User: How can a nanobody grip a largely helical surface that mixes greasy side chains with charged ones, when burying a polar group costs it its water? The target is a Moraxellaceae phage tail assembly protein.

Target: MSKDNQTQELPAATVQNPDLETVTLDTPIVRGDTVISQITIRKPKAGSLRGLSLTDVLKLEFDAIAKLVPRVASPVLVEHDLADMDLADFTKVATAVVGFFASPAERAKAKANLESQSA

Starting nanobody: QVQLVESGGGSVQPGGSLRLSCVVSGYTPNIFYMGWFRQVPGKGLEWVSGIFLAAGFTYYADSVKGRFTISQDNAKNTVYLQMNSLKPEDTAMYYCAAKTLSSFSSGGFDYWGKGTQVTVSS

Predicted starting complex, target first:
């Protein structure tokens, strides 16, 4: 009668936490005894942009990114942490936060490309 | 030295289309973001569109969203701006610009093209 071929969901890695993006720092932030080597970025909401220009964020103005990231990062960061960050790590953090403003199709494609490069 | 050269500008009637090209010459592996800007004489630069080269994320100013498409061809070291449904308000000198890791914290773009004129008139 029927061989039920149910359509399966996309792989878990592509949709598990669509509102979170985790960044591993090559150069950890050190505060006294605390070492931060991984930052989780939460999807910004309209309130996250209070006092900021979305245009400045999308064209990667440093002051805009340095104010936005602390509002959406865990563990807690301040602007000084962004100012002292290794440039390669800062670029990863900035890409993670602005990636939430990309289209769903572009986000899915970027995630798929990263996973296909992982061995 | 990195050089950016725009092409594809010209005159077109309202509703028409143009495709701008920005060819990157000179080698640098540290360009991670490219943008298109435009300027009407006597006014400031207006950001139009940007692309993260590695991730492929594209962004647009509200004034062009849905009409313009930024894209890249890595094999030709070229970034494009497809401009559809052109309006007289899109008349401007169009510039491509590149942001490297060294300019990221300064907020600016390291390299700029010379520009290509787009004129939309009936």
């Amino acid at each position: 009668m029927s061989k039920d071929n149910q359509t399966q969901e996309l792989p878990a890695a592509t949709v598990q936490n669509p509102d979170l993006e985790t960044v591993t720092l090559d150069t950890p932030i050190v505060r006294g005894d605390t070492v931060i080597s991984q930052i989780t970025i939460r999807k910004p909401k309209a309130g996250s942009l209070r006092g900021l220009s979305l245009t400045d964020v999308l064209k990667l103005e440093f002051d805009a990114i340095a104010k936005l990231v602390p509002r959406v990062a865990s563990p807690v960061l301040v602007e000084h942490d962004l100012a002292d960050m290794d440039l390669a790590d800062f670029t990863k953090v900035a890409t993670a936060v602005v990636g939430f403003f990309a289209s769903p199709a572009e986000r899915a494609k970027a995630k798929a490309n990263l996973e296909s490069q992982s061995a | 030295q990195v050089q950016l050269v725009e092409s594809g500008g010209g005159s077109v009637q309202p509703g028409g289309s143009l495709r701008l090209s920005c060819v990157v010459s000179g080698y640098t592996p540290n360009i991670f973001y490219m943008g298109w800007f435009r300027q009407v004489p006597g006014k400031g630069l207006e950001w139009v569109s940007g692309i993260f080269l590695a991730a492929g994320f594209t962004y647009y100013a509200d004034s062009v969203k849905g009409r313009f498409t930024i894209s890249q061809d890595n094999a030709k070291n070229t970034v494009y701006l497809q401009m559809n449904s052109l309006k007289p308000e899109d008349t401007a000198m169009y510039y491509c610009a590149a942001k490297t890791l060294s300019s990221f914290s300064s907020g600016g773009f390291d390299y700029w093209g010379k520009g290509t004129q787009v004129t939309v008139s009936s």

Reply: It must balance nonpolar packing with partners for buried polar groups. All structures and binding changes here are computed, not measured. Numbering is sequential along each chain, and substitutions always belong to the binder.

User: In CDR3, K99 rests on target L60 and S105 grazes target F62. Might K99W+S105L be expected to bind more poorly?

Reply: Yes, poorer binding is expected, so the start remains the baseline. No reliable pose emerges; tryptophan may be too bulky beside L60.

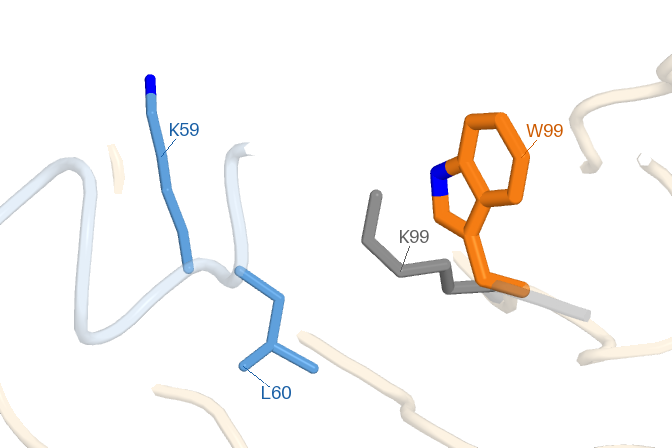
K99W overlaid on the earlier pose near target K59 and L60, with the old side chain gray, the new orange and target residues blue. Dashes in these pictures mark polar contacts in a single prediction; the description keeps to bonds found in a majority of the models.

User: A55 in CDR2 brushes target A110, as S105 does target F62. What does A55L+S105R do to affinity?

Reply: It raises predicted affinity, and both substitutions carry forward. L55 packs against target A110 and L114, while R105 lies on target F62 and hydrogen-bonds to the A83 and M85 backbone. Leucine plausibly adds nonpolar contact, and arginine suits carbonyls exposed at a helix end. Either could drive the gain.

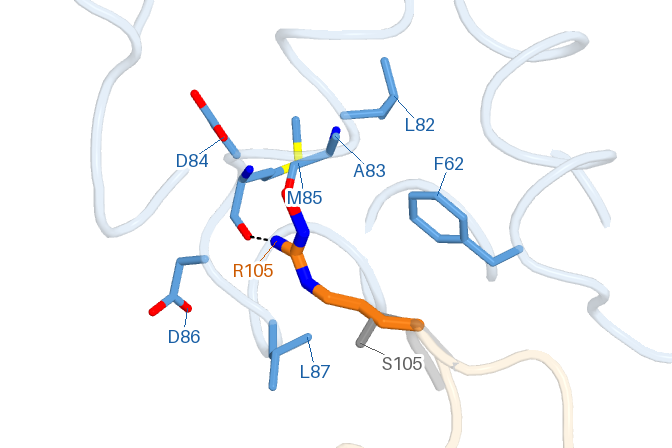
S105R beside target F62, A83 and M85.

User: L55 touches target A110 and L114, and G107 in CDR3 skims target E61. How would you describe the impact of L55D+G107Y?

Reply: Strongly negative, most likely, with no dependable pose. Aspartate probably suits that nonpolar patch poorly, though tyrosine may contribute.

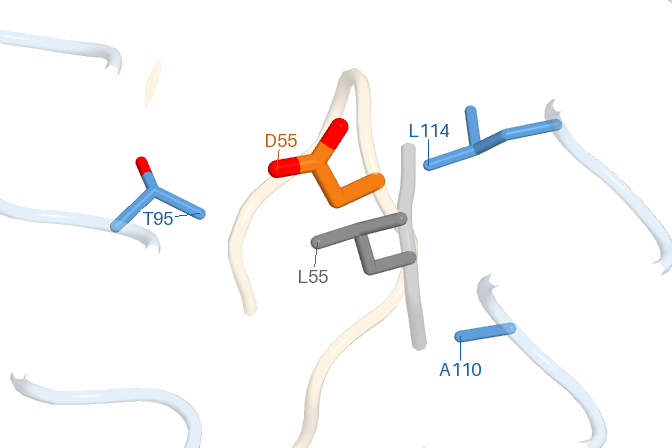
L55D near target T95, A110 and L114.

User: In CDR3, F104 contacts target L60, F90, T91 and A94, while R105 bonds to the target backbone. Predict the outcome of F104I+R105F on complex formation.

Reply: It is predicted to be heavily disfavoured, and the binder's placement becomes uncertain. Phenylalanine cannot supply arginine's hydrogen bonds, and branched isoleucine may fit differently.

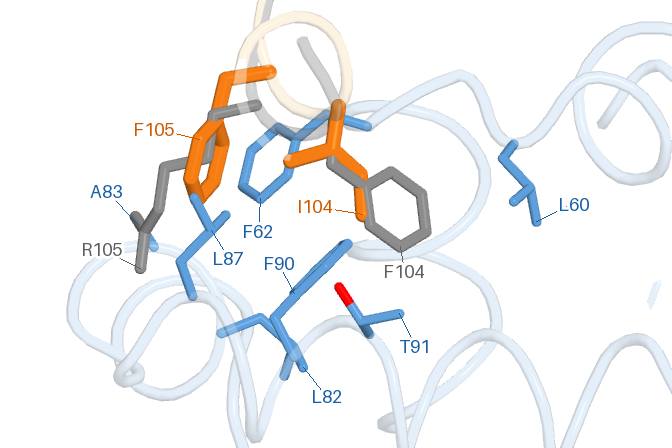
F104I+R105F among target L60, F62, A83 and F90.

User: In CDR2, L55 meets target A110 and L114, and F57 spans target G99, A102, E106, R107 and A110. Is L55F+F57M an improvement over the baseline?

Reply: No, it is a large predicted setback, without a trustworthy pose. Both positions stay hydrophobic, which suggests that shape matters here.

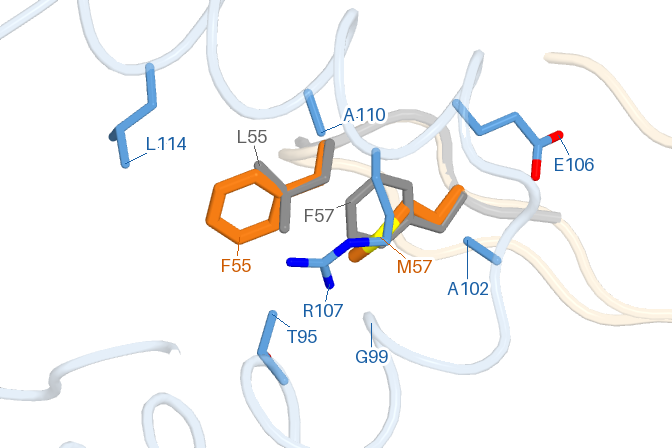
L55F+F57M beside target G99, A102, A110 and L114.

User: Y33 in CDR1 hydrogen-bonds to target L58's backbone and touches target K59 and L60. R105 holds target F62, A83 and M85. Is Y33T+R105F worse at binding than the baseline?

Reply: Yes, far worse in the prediction, with no settled pose. Threonine is probably too short to replace tyrosine, so backbone bonds may disappear at both sites.

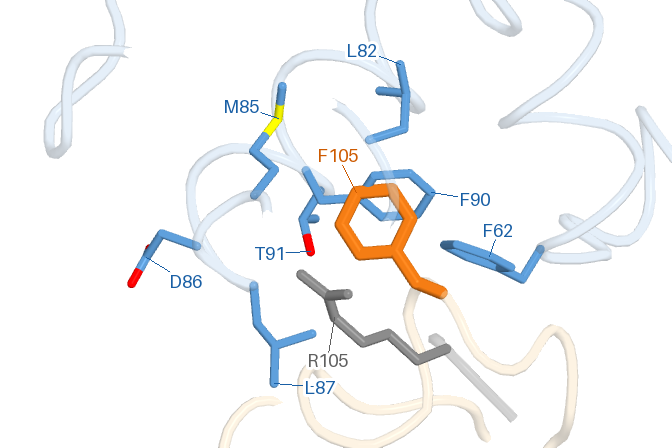
R105F overlaid on the earlier pose near target F62, M85 and F90.

User: T58 in CDR2 hydrogen-bonds to target E106 through backbone and side chain, and G107 grazes target E61. Might T58H+G107H be expected to bind more poorly?

Reply: Yes, poorer binding is expected. H58 makes no lasting contact and H107 only brushes E61, so losing the E106 bonds is the likely cost.

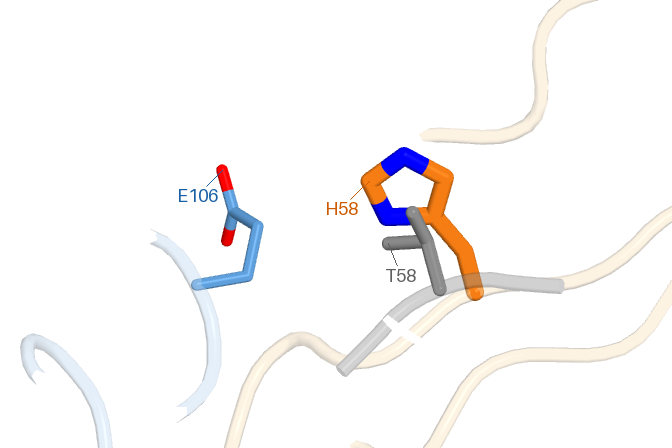
T58H beside target E106.

User: Y59 in CDR2 sits among target L58, V98, F101 and A102, bonding to V98's backbone. L55 meets target A110 and L114. What does L55I+Y59D do to affinity?

Reply: It sharply lowers predicted affinity, leaving no credible pose. Aspartate would put charge in a nonpolar site, although isoleucine's share is unknown.

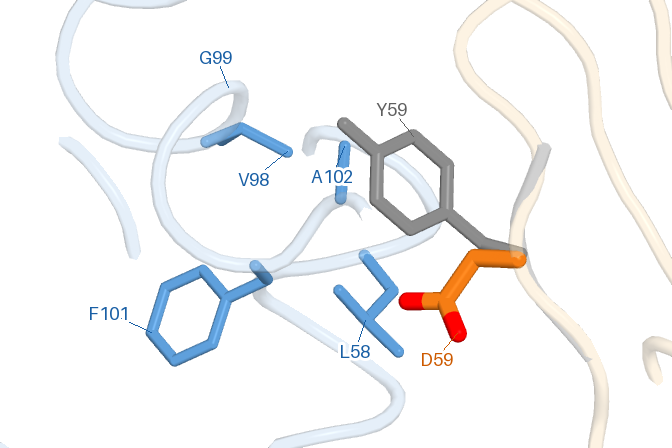
Y59D overlaid on the earlier pose among target L58, V98 and F101.

User: A54 in CDR2 has no stable contact, while F104 touches target L60, F90, T91 and A94. How would you describe the impact of A54P+F104L?

Reply: Positive, most likely, and this step sets the baseline. L104 keeps only F90. Binder Y33 gains packing on target L58 and binder K99 forms a salt bridge with target E61, while binder Y59 loses target A102. Proline may stiffen CDR2, or the smaller leucine may let the binder resettle.

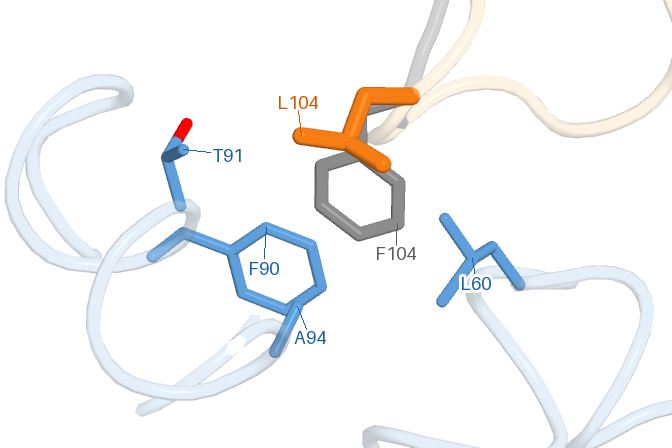
F104L near target L60, F90, T91 and A94.

User: G56 in CDR2 skims target E106, and F57 covers the target patch from G99 to A110. Predict the outcome of G56S+F57H on complex formation.

Reply: It is predicted to be strongly disfavoured, with no reliable arrangement. Histidine may be too polar there, or serine may disturb the turn.

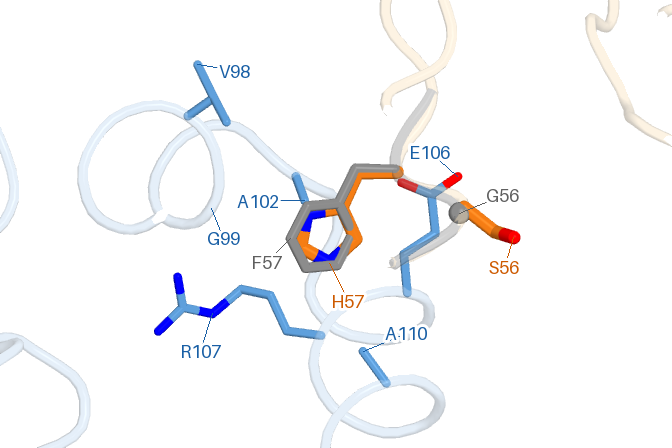
G56S+F57H overlaid on the earlier pose near target G99, A102 and E106.

User: F32 in CDR1 rests on target T91, and F52 in CDR2 on target L60, T95 and V98. Is F32Q+F52L an improvement over the baseline?

Reply: Yes, a predicted improvement, and both are kept. Q32 scarcely reaches T91, and L52 retains L60 and T95. Binder Y59 regains target A102, while binder L55 loses target A110 and L114. These contacts do not readily explain the gain.

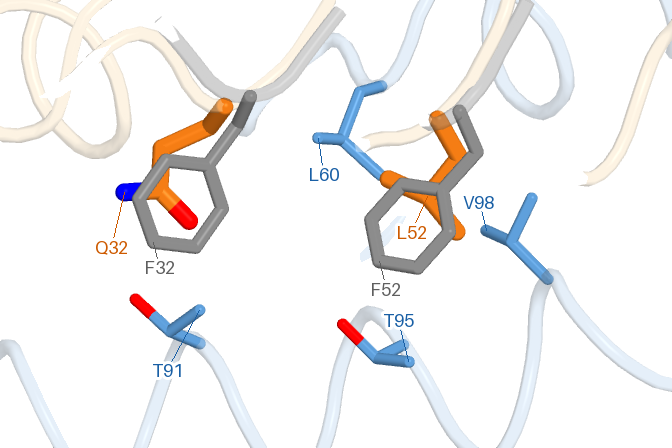
F32Q+F52L beside target L60, T91, T95 and V98.

User: Q32 grazes target T91. R105 contacts target F62 and bonds to the L82, A83 and M85 backbone. Is Q32L+R105S worse at binding than the baseline?

Reply: Yes, it is modelled as worse. L32 packs against target L60 and T91, and binder L101 also gains T91, but S105 has no steady partner. The added packing apparently cannot replace arginine's interactions.

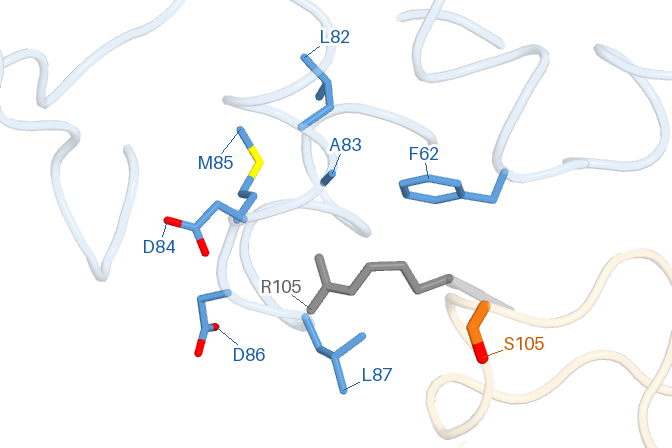
R105S near target F62, L82, A83 and M85.

User: G56 lightly touches target E106, and G107 target E61. Might G56R+G107R be expected to bind more poorly?

Reply: No, it is expected to bind better and becomes the baseline. The arginines only skim the target, position 56 at E106 and position 107 at E61 and D63. Binder L52, L55 and R105 gain target V98, A110 and F90 respectively, while binder K99 loses its salt bridge. Loose attraction to the acidic residues may help.

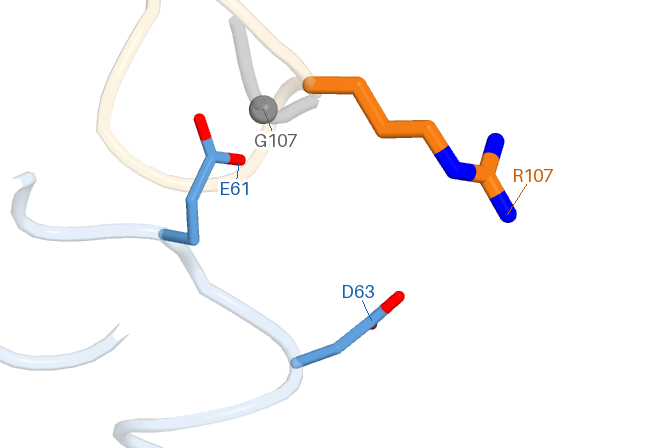
G107R near target E61 and D63.

User: Y33 bonds to target L58's backbone, and R105 to that of target L82, A83 and M85. What does Y33F+R105H do to affinity?

Reply: It greatly lowers predicted affinity. F33 still lies against target L58, K59 and L60, and H105 against target F62, L87 and F90, but their backbone bonds vanish. Binder F109 gains target K59, and binder T58 loses packing on target E106. With so much packing preserved, the missing hydrogen bonds are the likely cause.

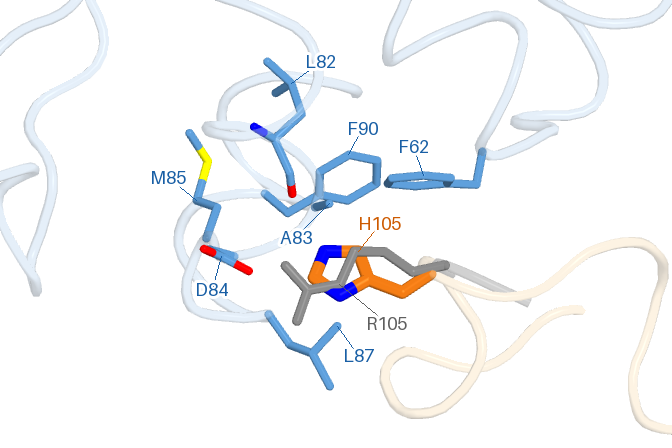
R105H among target F62, A83, L87 and F90.

User: Y59 occupies the site around target V98 and F101, and K99 touches target L60. How would you describe the impact of Y59V+K99Y?

Reply: Very negative, most likely, and no convincing pose appears. Valine lacks tyrosine's reach and hydroxyl, and a ring at position 99 may crowd L60.

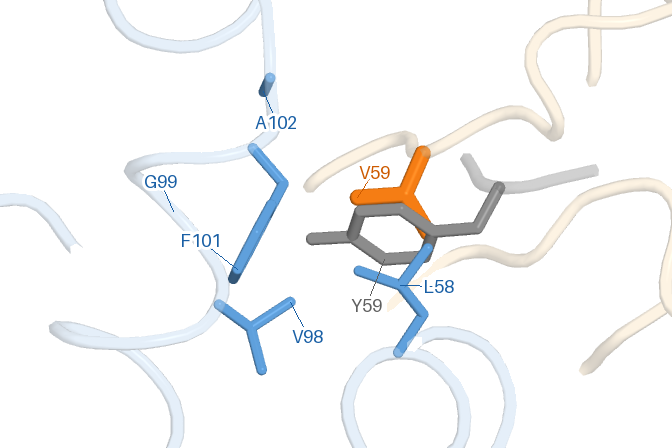
Y59V near target L58, V98, F101 and A102.

User: F57 spans target G99, A102, E106, R107 and A110, and L101 in CDR3 meets target L87. Predict the outcome of F57V+L101F on complex formation.

Reply: It is predicted to be strongly disfavoured. V57 keeps only A102 and E106, and binder T58 loses packing on E106. Binder F101 adds target A88 and T91, binder L55 adds target T95 and L114, and binder F109 adds target K59. These gains seemingly cannot offset losing the ring at position 57.

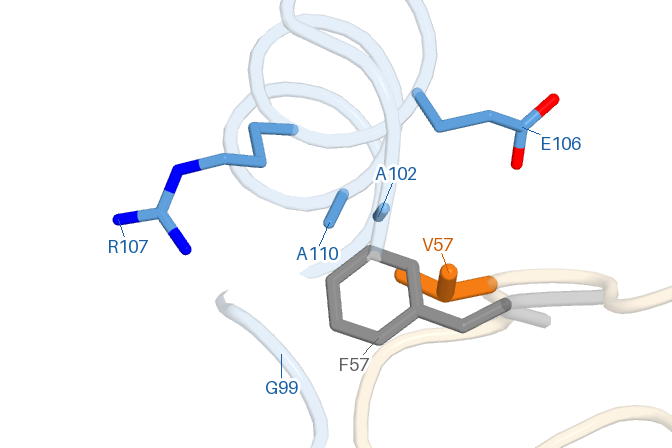
F57V beside target G99, A102, E106, R107 and A110.

User: Y33 lies along target L58, K59 and L60 with its backbone bond, and R56 brushes target E106. Is Y33K+R56L an improvement over the baseline?

Reply: No, predicted binding is far poorer and the pose unresolved. Lysine probably cannot replace the ring and may repel target K59, while leucine removes a charge near E106.

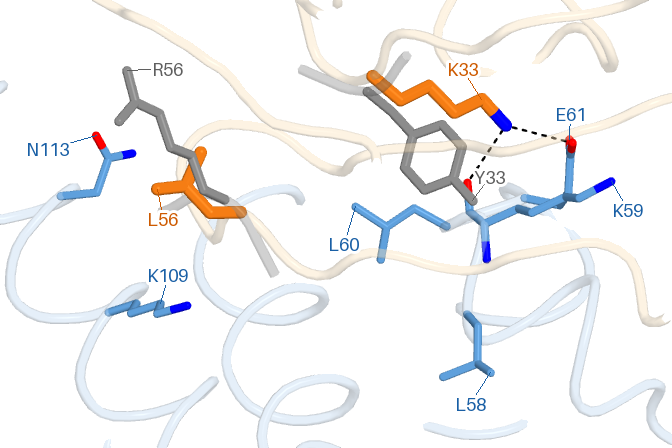
Y33K+R56L with target L58, K59, L60 and E61.

User: Which design comes out best?

Reply: The one carrying F32Q+F52L+A54P+A55L+G56R+F104L+S105R+G107R, which has a confidently modelled interface and is predicted to bind far better than the start.

Final nanobody: QVQLVESGGGSVQPGGSLRLSCVVSGYTPNIQYMGWFRQVPGKGLEWVSGILLPLRFTYYADSVKGRFTISQDNAKNTVYLQMNSLKPEDTAMYYCAAKTLSSLRSRGFDYWGKGTQVTVSS

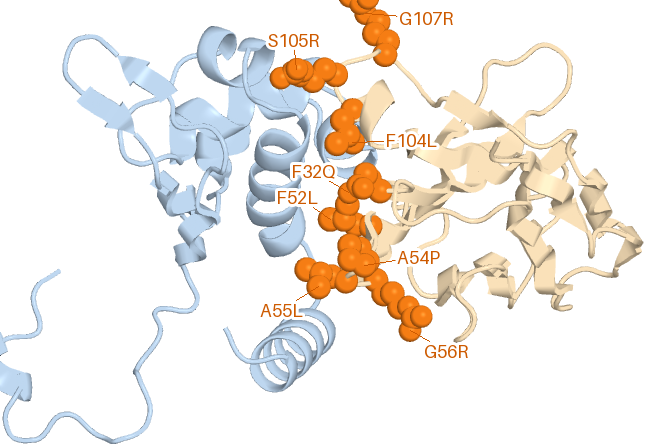
The final complex, with the target pale blue, the binder pale orange and side chains that differ from the start as orange spheres.

User: What does this target want from a binder?

Reply: The predictions favour nonpolar packing pinned by hydrogen bonds. Binder Y33 and Y59 combine ring contacts with bonds to the target backbone at L58 and V98. Binder R105 reaches the backbone of target L82, A83 and M85, and binder T58 holds target E106. Position 57 appears to want phenylalanine's broad face. Framework F37 and W47, never varied, both meet target K59.

Leucine is accommodated at binder positions 52, 55 and 104, and arginine at 56 and 107 near the acidic edges. The predictions disfavour variants that remove the anchoring hydrogen bonds, put aspartate against nonpolar patches, replace binder F57 or place a ring at binder position 99. Because every step pairs substitutions, these individual preferences remain inferences.